# Recognition of a DUF4442 domain-containing protein by a helical minibinder

A surface that mixes hydrocarbon with positive charge poses a double problem: a partner must cover the nonpolar groups while leaving the charged ones either solvated or paired. The site on this DUF4442 domain-containing protein was of that kind, with leucines and aromatic rings lying among arginines and a lysine, on helical segments and the loop between them.

Target sequence: MSTPLLSLYHRLQRWPAGTWLFSRAVCFKAPYFASIAPRITRLEHGRCEGTLADRRRVRNHIGTVHAIAMCNLAELTAGLMVDASLPKGMRWIPKGMQVQYLAKARGTLQAVALPAQPIVAAAEGYALPVTVSVRDRAGTEVFSAVIDMWMSPAK

The binder was a 72-residue miniprotein that met the site with two helices.

Starting binder sequence: DSKEHEKMLKAMIKEAEEVIKEMFKMFKEENNLSKDELKKLYKDRNAFLKEAKAKLKKANKKMKEAEEKANQ

This is the structural model for those sequences.
């Protein structure tokens, strides 16, 4: 009884290039995210992991990964995590994001998006903070975010 | 076995087409698209299906080559 998005992810993961296929298809839905060429390497209830390759197109003028590219990755992974965890009859929208730029970001980066509290069905709207941590290959956290989701009953 | 790889490739392509079509259906349902925008959406879907088939064929060929090398 997975969500539609999570079911589609798992169906593709059985095949070679399944991660690429899923990640590219998501970028048709939300073309702005394509600018970082994201790879969604893990998607499950309550967790999304994605990567961003350190390419010229995502770098700032001093040669590190641009802060806004990391914001892009954070919003994408948080939204996918919530959508993969969405109880029947609920919907979500982002209401805001707070970010911290913690270190210069170089090389392939990995984001991990997690809910700060349980994702539950409810008769009324409620706030759901989602944390996103972005780390480099050495494990150094280079960026963190808290994205305030508004969860509400679907019409 | 060449027949086994051909069967696997057909299954991969069929499953990928079904998933991609379902994802684009979700895009359509989540948006209020004009007639022109709908036409472009389906054109883009069809172009992506072609790209996906090519990617799967390439990935399947690499798997076959790796299996043959491992059996030497």
């Amino acid at each position: 009884m997975s969500t539609p998005l999570l079911s589609l992810y798992h169906r593709l993961q059985r095949w070679p290039a399944g991660t690429w296929l899923f990640s590219r298809a998501v970028c048709f839905k939300a073309p702005y995210f394509a600018s970082i060429a994201p790879r969604i390497t893990r998607l499950e209830h309550g967790r999304c992991e994605g990567t961003l390759a350190d390419r010229r197109r995502v770098r700032n003028h001093i040669g590190t990964v641009h802060a806004i590219a990391m914001c892009n990755l954070a919003e994408l992974t948080a939204g996918l995590m919530v959508d993969a965890s969405l109880p029947k009859g609920m919907r979500w929208i982002p209401k805001g994001m707070q970010v911290q730029y913690l270190a210069k970001a170089r090389g392939t980066l990995q984001a991990v998006a997690l809910p700060a509290q349980p994702i539950v069905a409810a008769a009324e709207g409620y706030a759901l903070p989602v944390t996103v941590s972005v780390r480099d290959r050495a494990g150094t956290e280079v960026f963190s975010a808290v994205i305030d989701m508004w969860m509400s009953p679907a019409k | 076995d060449s027949k086994e790889h051909e069967k696997m490739l057909k299954a991969m392509i069929k499953e990928a087409e079904e998933v991609i079509k379902e994802m684009f259906k979700m895009f359509k349902e989540e948006n209020n698209l004009s007639k022109d925008e709908l036409k472009k959406l389906y054109k883009d879907r069809n172009a992506f299906l072609k790209e996906a088939k090519a990617k799967l064929k390439k990935a399947n060929k690499k798997m076959k080559e790796a299996e043959e090398k491992a059996n030497q």

All structures and changes in binding described here were predicted by computation, and none was measured in the laboratory. In each round, a script made one or two swaps in the best design so far, called the incumbent.

1. Introduced into the binder, Met12Val + Ala16Phe gave a predicted affinity that was severely compromised. On the binder's first helix, Met12 had rested against the target's loop residues Trp15 and Pro16, while Ala16 had grazed target Leu12 and Leu21. The variant could not be placed reliably on the target. Valine may have been too short to cover the loop, or phenylalanine too large for the space, but the two effects could not be separated. The starting design remained the incumbent.

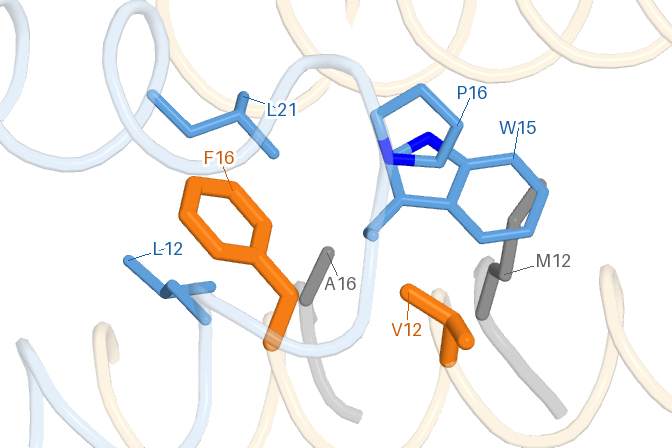
Met12Val + Ala16Phe near target Leu12, Trp15, Pro16 and Leu21, with old side chains in gray, new ones in orange and target residues in blue. These views use one predicted model apiece and draw its polar contacts as dashes; the discussion ignores those that don't recur across predictions.

2. For predicted binding to the target, Phe27Leu was essentially inconsequential. Phe27, on the first helix, had lain against target Phe28 and Lys29, and leucine kept only the lysine contact. Binder Met26 also came to meet that lysine, while binder Met23 and Leu56 lost their packing with target Phe22 and Leu21, respectively. An aromatic ring thus appeared dispensable here, but the swap offered no advantage and was not kept.

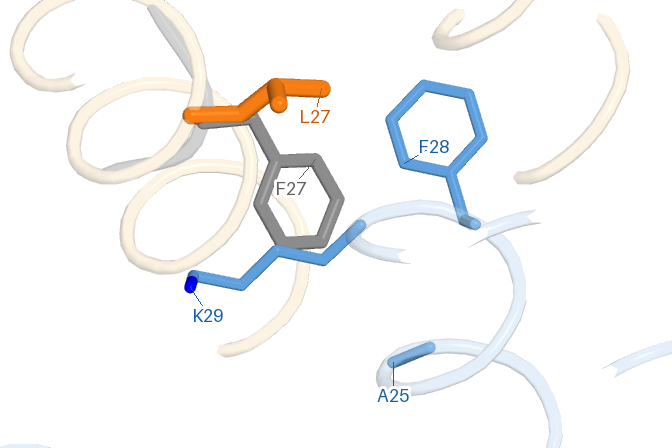
Phe27Leu beside target Ala25, Phe28 and Lys29.

3. The prediction was that Leu56Ala greatly weakened binding. Leu56, on the binder's second helix, had contacted target Leu21, and with alanine no dependable bound arrangement emerged. The position probably needed a side chain that filled more space than a methyl group could. The incumbent kept its leucine.

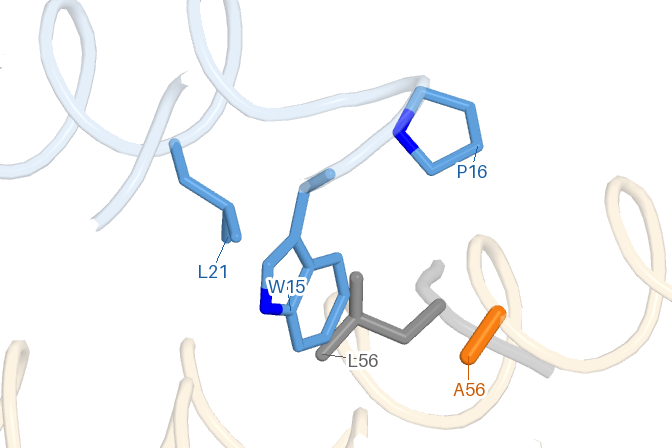
Leu56Ala with target Trp15, Pro16 and Leu21.

4. Lys55Trp gave a modelled affinity far below the incumbent's. From the second helix, Lys55 had lain along target Ala17 and Trp20, a reminder that the methylene chain of lysine can serve as a nonpolar surface. The variant had no trustworthy complex to inspect, though a rigid indole plausibly could not fit where the flexible chain had. The swap was discarded.

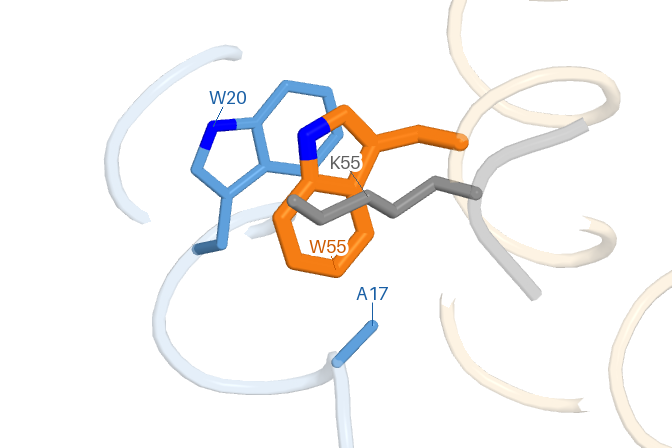
Lys55Trp next to target Ala17 and Trp20.

5. For computed binding, Glu15Asp + Phe48Leu was harmful. On the first helix, aspartate preserved the salt bridges of Glu15 to target Arg11 and Arg14 and its packing on Trp15, adding a hydrogen bond to that tryptophan but no longer packing against Arg11. On the second, Phe48 had spanned target Trp20, Arg24, Ala25 and Phe28, whereas leucine reached neither aromatic ring. Lost ring contacts were a reasonable explanation, although this round did not isolate them. Neither swap was retained.

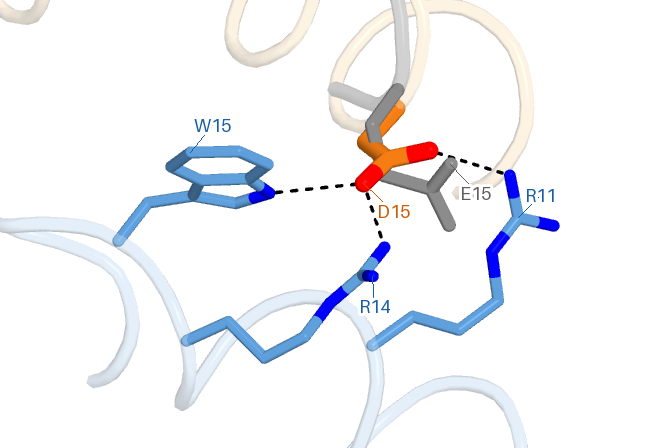
Glu15Asp among target Arg11, Arg14 and Trp15.

6. Lys55Glu + Leu56Val was expected to weaken binding. Glutamate still met target Trp20 but gave up the lysine's contact with Ala17, and valine only brushed target Leu21, against which leucine had packed. Both replacements were shorter, and valine also suits helices less well, so either reach or helix stability could have suffered. The incumbent stood.

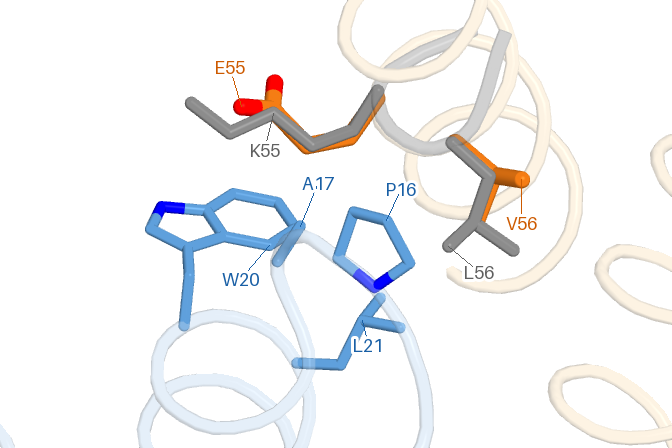
Lys55Glu + Leu56Val facing target Pro16, Ala17, Trp20 and Leu21.

7. Placed in the binder, Asn60Phe gave an improved predicted affinity. Asn60, on the second helix, had made no persistent contact with the target, and phenylalanine only skimmed target Pro16. Aromatic rings associate favorably with proline, but so light a touch did not fully explain the gain. This variant became the incumbent.

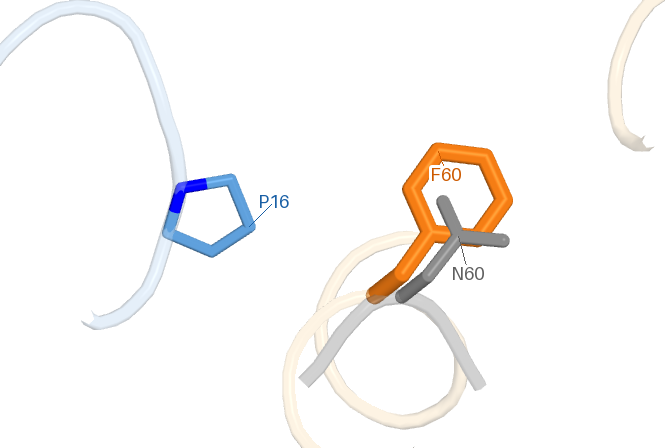
Asn60Phe near target Pro16.

8. For modelled binding, Ala11Glu + Leu56Phe was very harmful. Binder position 11 stayed at the fringe of target Trp15 with either residue. Phe56 retained the contact with target Leu21 and added Ala17, but binder Phe48 parted from target Trp20 and Phe28, and binder Met26 from target Leu5. The larger ring may have won its local contact by shifting the rest of the interface, though the new charge could also have contributed. Both swaps were dropped.

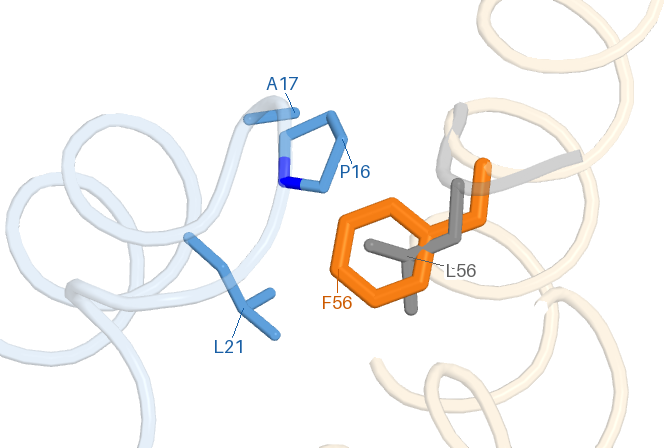
Leu56Phe with target Pro16, Ala17 and Leu21.

9. The calculation suggested that Met26Gly sharply weakened binding. In the incumbent, Met26 on the first helix covered target Pro4 and Leu5; glycine made no lasting contact, and binder Phe48 also lost target Trp20. Glycine both removes nonpolar surface and loosens a helix, and either effect could have outweighed the contacts gained elsewhere. Methionine stayed.

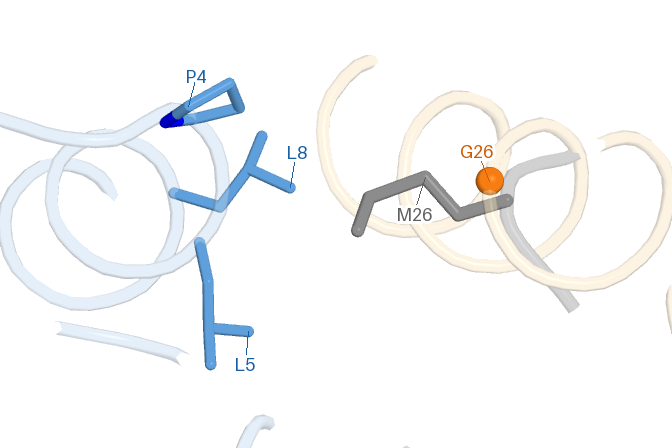
Met26Gly opposite target Pro4, Leu5 and Leu8.

10. With Glu51Gln + Ala52Val in the second helix, predicted affinity was badly compromised. Glu51 had formed a salt bridge with target Arg24 and leaned on Trp20, but neutral glutamine scarcely reached either. Valine packed against target Leu21, which alanine had only grazed. Loss of the ion pair was a likely cost, although a β-branched residue in the helix might also have been unfavorable. The pair was rejected.

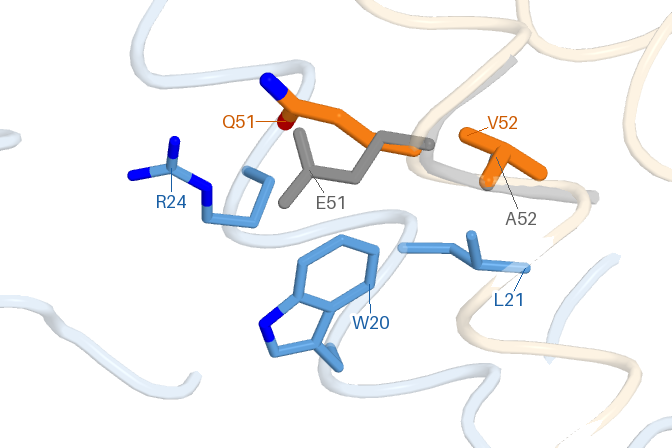
Glu51Gln + Ala52Val beside target Trp20, Leu21 and Arg24.

11. For binding as computed, Met23Gln + Leu56Glu was highly detrimental. Met23, on the first helix, had occupied a nonpolar patch formed by target Leu8, Phe22, Ala25 and Val26, and Leu56 had adjoined target Leu21. No credible docking was found for the variant. Stripping water from an amide in that patch, or from a carboxylate beside a leucine, could have been costly, and the incumbent was unchanged.

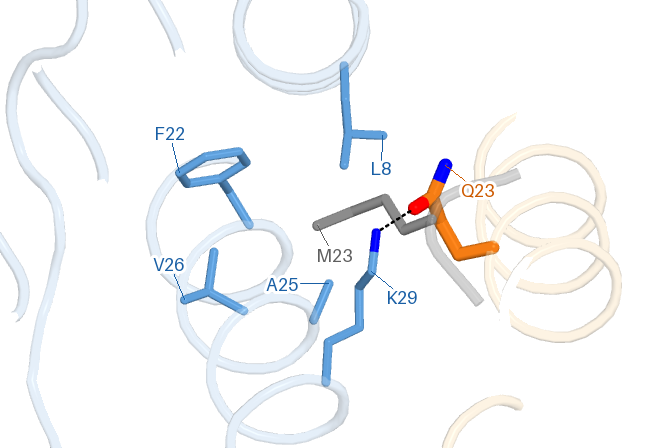
Met23Gln amid target Leu8, Phe22, Ala25, Val26 and Lys29.

12. Ala59Ile was predicted to weaken binding. Ala59, on the second helix, had sat against target Pro16, and isoleucine extended that contact to Ala17. Meanwhile binder Phe48 lost target Trp20, and binder Leu56 lost target Leu21. The added bulk seemed to prop the helix away from its other partners, and the swap was not carried forward.

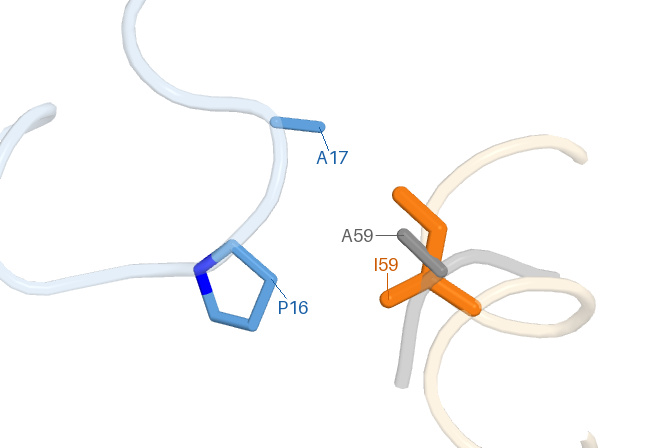
Ala59Ile next to target Pro16 and Ala17.

13. Introduced together, Val19Gln + Ala52Phe gave a much poorer expected affinity. Val19, on the first helix, had nestled among target Leu8, Arg11 and Leu12, while Ala52 had lightly touched target Trp20 and Leu21. The variant's position on the target was too uncertain to interpret. A polar group among leucines and a large ring in an alanine's space were both plausible causes. Neither swap was adopted.

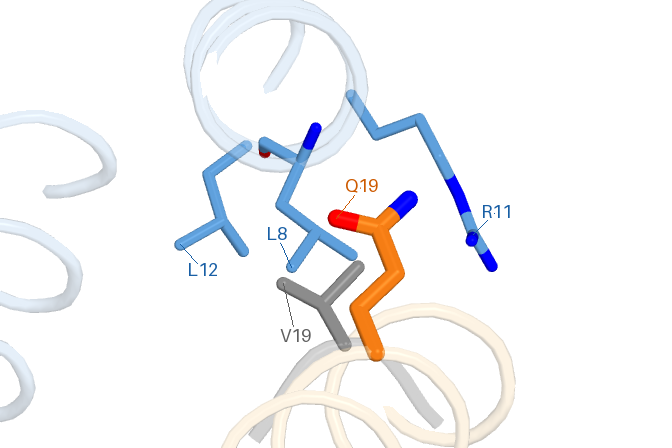
Val19Gln, with the variant superimposed on the earlier design's pose, near target Leu8, Arg11 and Leu12.

14. For predicted binding, Phe48Leu alone was harmful. Leucine contacted target Leu21, Ala25 and Phe28 but lacked the phenylalanine's contacts with Trp20 and Arg24. Target Trp20 had also slipped from this position in round 5, which suggested that the broad ring served to bridge the tryptophan and the rest of the patch. Phe48 was retained.

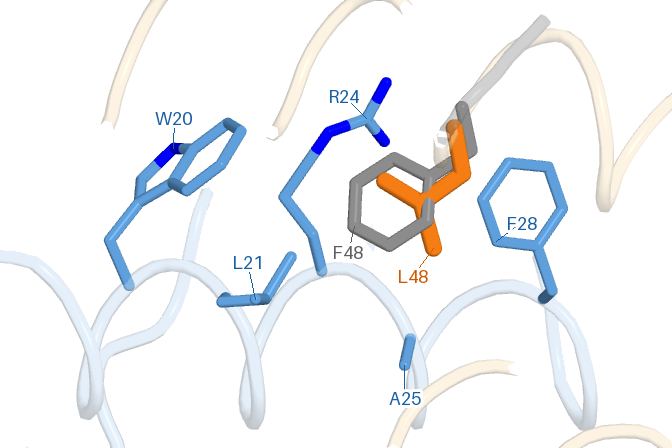
Phe48Leu against target Trp20, Leu21, Arg24, Ala25 and Phe28.

15. The prediction was that Leu56Gln strengthened binding. Glutamine packed against target Leu21 as leucine had, and binder Glu15 gained a hydrogen bond to target Trp15. Its methylene groups apparently supplied the reach that alanine lacked, without the bulk of phenylalanine, while its neutral amide may have suited the nearby target loop. The swap joined Asn60Phe in the incumbent.

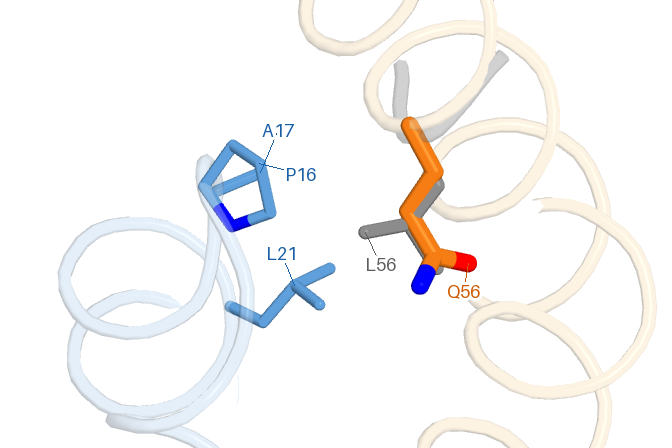
Leu56Gln with target Pro16, Ala17 and Leu21.

16. Introduced into the first helix, Ala16Ser + Glu30Gln gave an improved computed affinity. Serine kept the alanine's glancing contacts with target Leu12 and Leu21 and added one with Trp15. At binder position 30, a salt bridge to target Lys29 became a hydrogen bond. Elsewhere, binder Ile20 and Ala52 closed onto target Leu21, and binder Phe27 reached target Val26. Closer overall seating may have explained the gain, which could be assigned to neither swap alone. Both were carried forward.

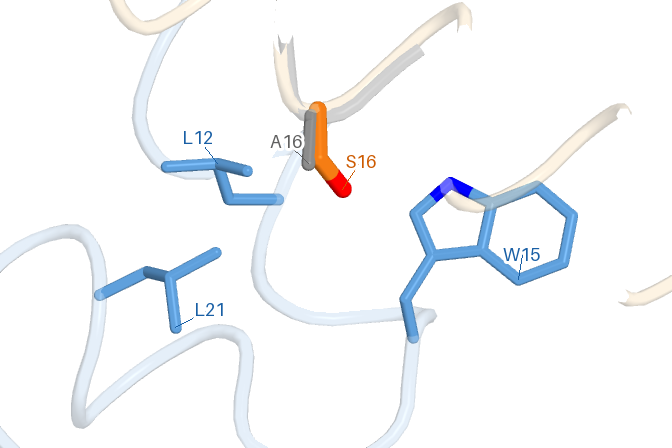
Ala16Ser near target Leu12, Trp15 and Leu21.

17. For modelled binding, Met23Leu made little difference. Leucine held target Leu8 and Phe22 but fell short of Ala25 and Val26, which methionine had reached. Binder Ile20 lost target Leu21, and binder Glu22 its salt bridge to target Arg11. Partial nonpolar cover of the patch seemed sufficient, but the incumbent was not displaced.

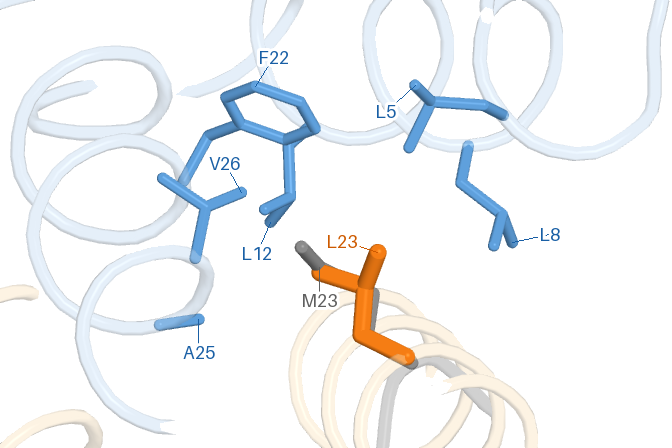
Met23Leu among target Leu5, Leu8, Leu12, Phe22, Ala25 and Val26.

The best design overall carried Ala16Ser + Glu30Gln + Leu56Gln + Asn60Phe and was predicted to bind far better than the starting one. Its interface was modelled with confidence, and included a hydrogen bond from binder Gln56 to the backbone of target Pro16.

Final binder sequence: DSKEHEKMLKAMIKESEEVIKEMFKMFKEQNNLSKDELKKLYKDRNAFLKEAKAKQKKAFKKMKEAEEKANQ

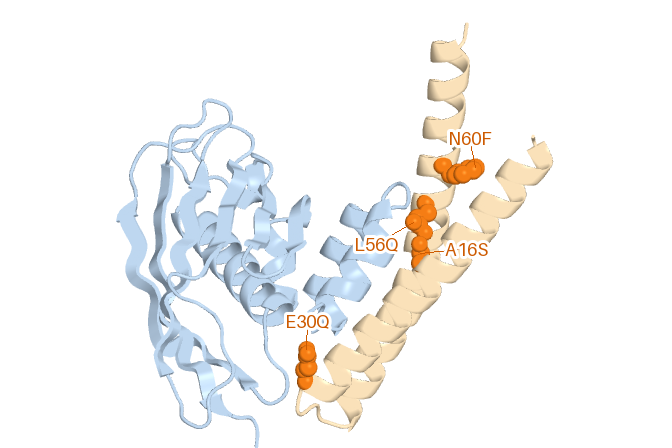
The whole final complex, with the target in pale blue, the binder in pale orange and the side chains that differ from the start as orange spheres.

On the binder's first helix, the predictions favored a nonpolar face: Val19 against target Leu8 and Leu12, methionine or leucine at 23 against target Phe22, Met26 over target Pro4 and Leu5, and phenylalanine or leucine at 27. Met12 covered the target's Trp15 and Pro16, with a small residue at binder position 16. Glutamates at 15, 18 and 22 paired with target Arg11, the first also with Arg14, whereas a neutral amide at 30 sufficed for target Lys29.

On the second helix, they favored an aromatic ring at 48 spanning target Trp20 and Phe28, Glu51 opposite target Arg24, a flexible lysine at 55, glutamine at 56, alanine at 59 and phenylalanine at 60. They disfavored truncation at 26 or 56 and added bulk at 55 or 59. On the weaker evidence of paired swaps, they also argued against large residues at 16, 52 or 56, polar ones at 19 or 23, and loss of the charge at 51. Above all, they favored side chains that fitted their own space without disturbing the contacts around them.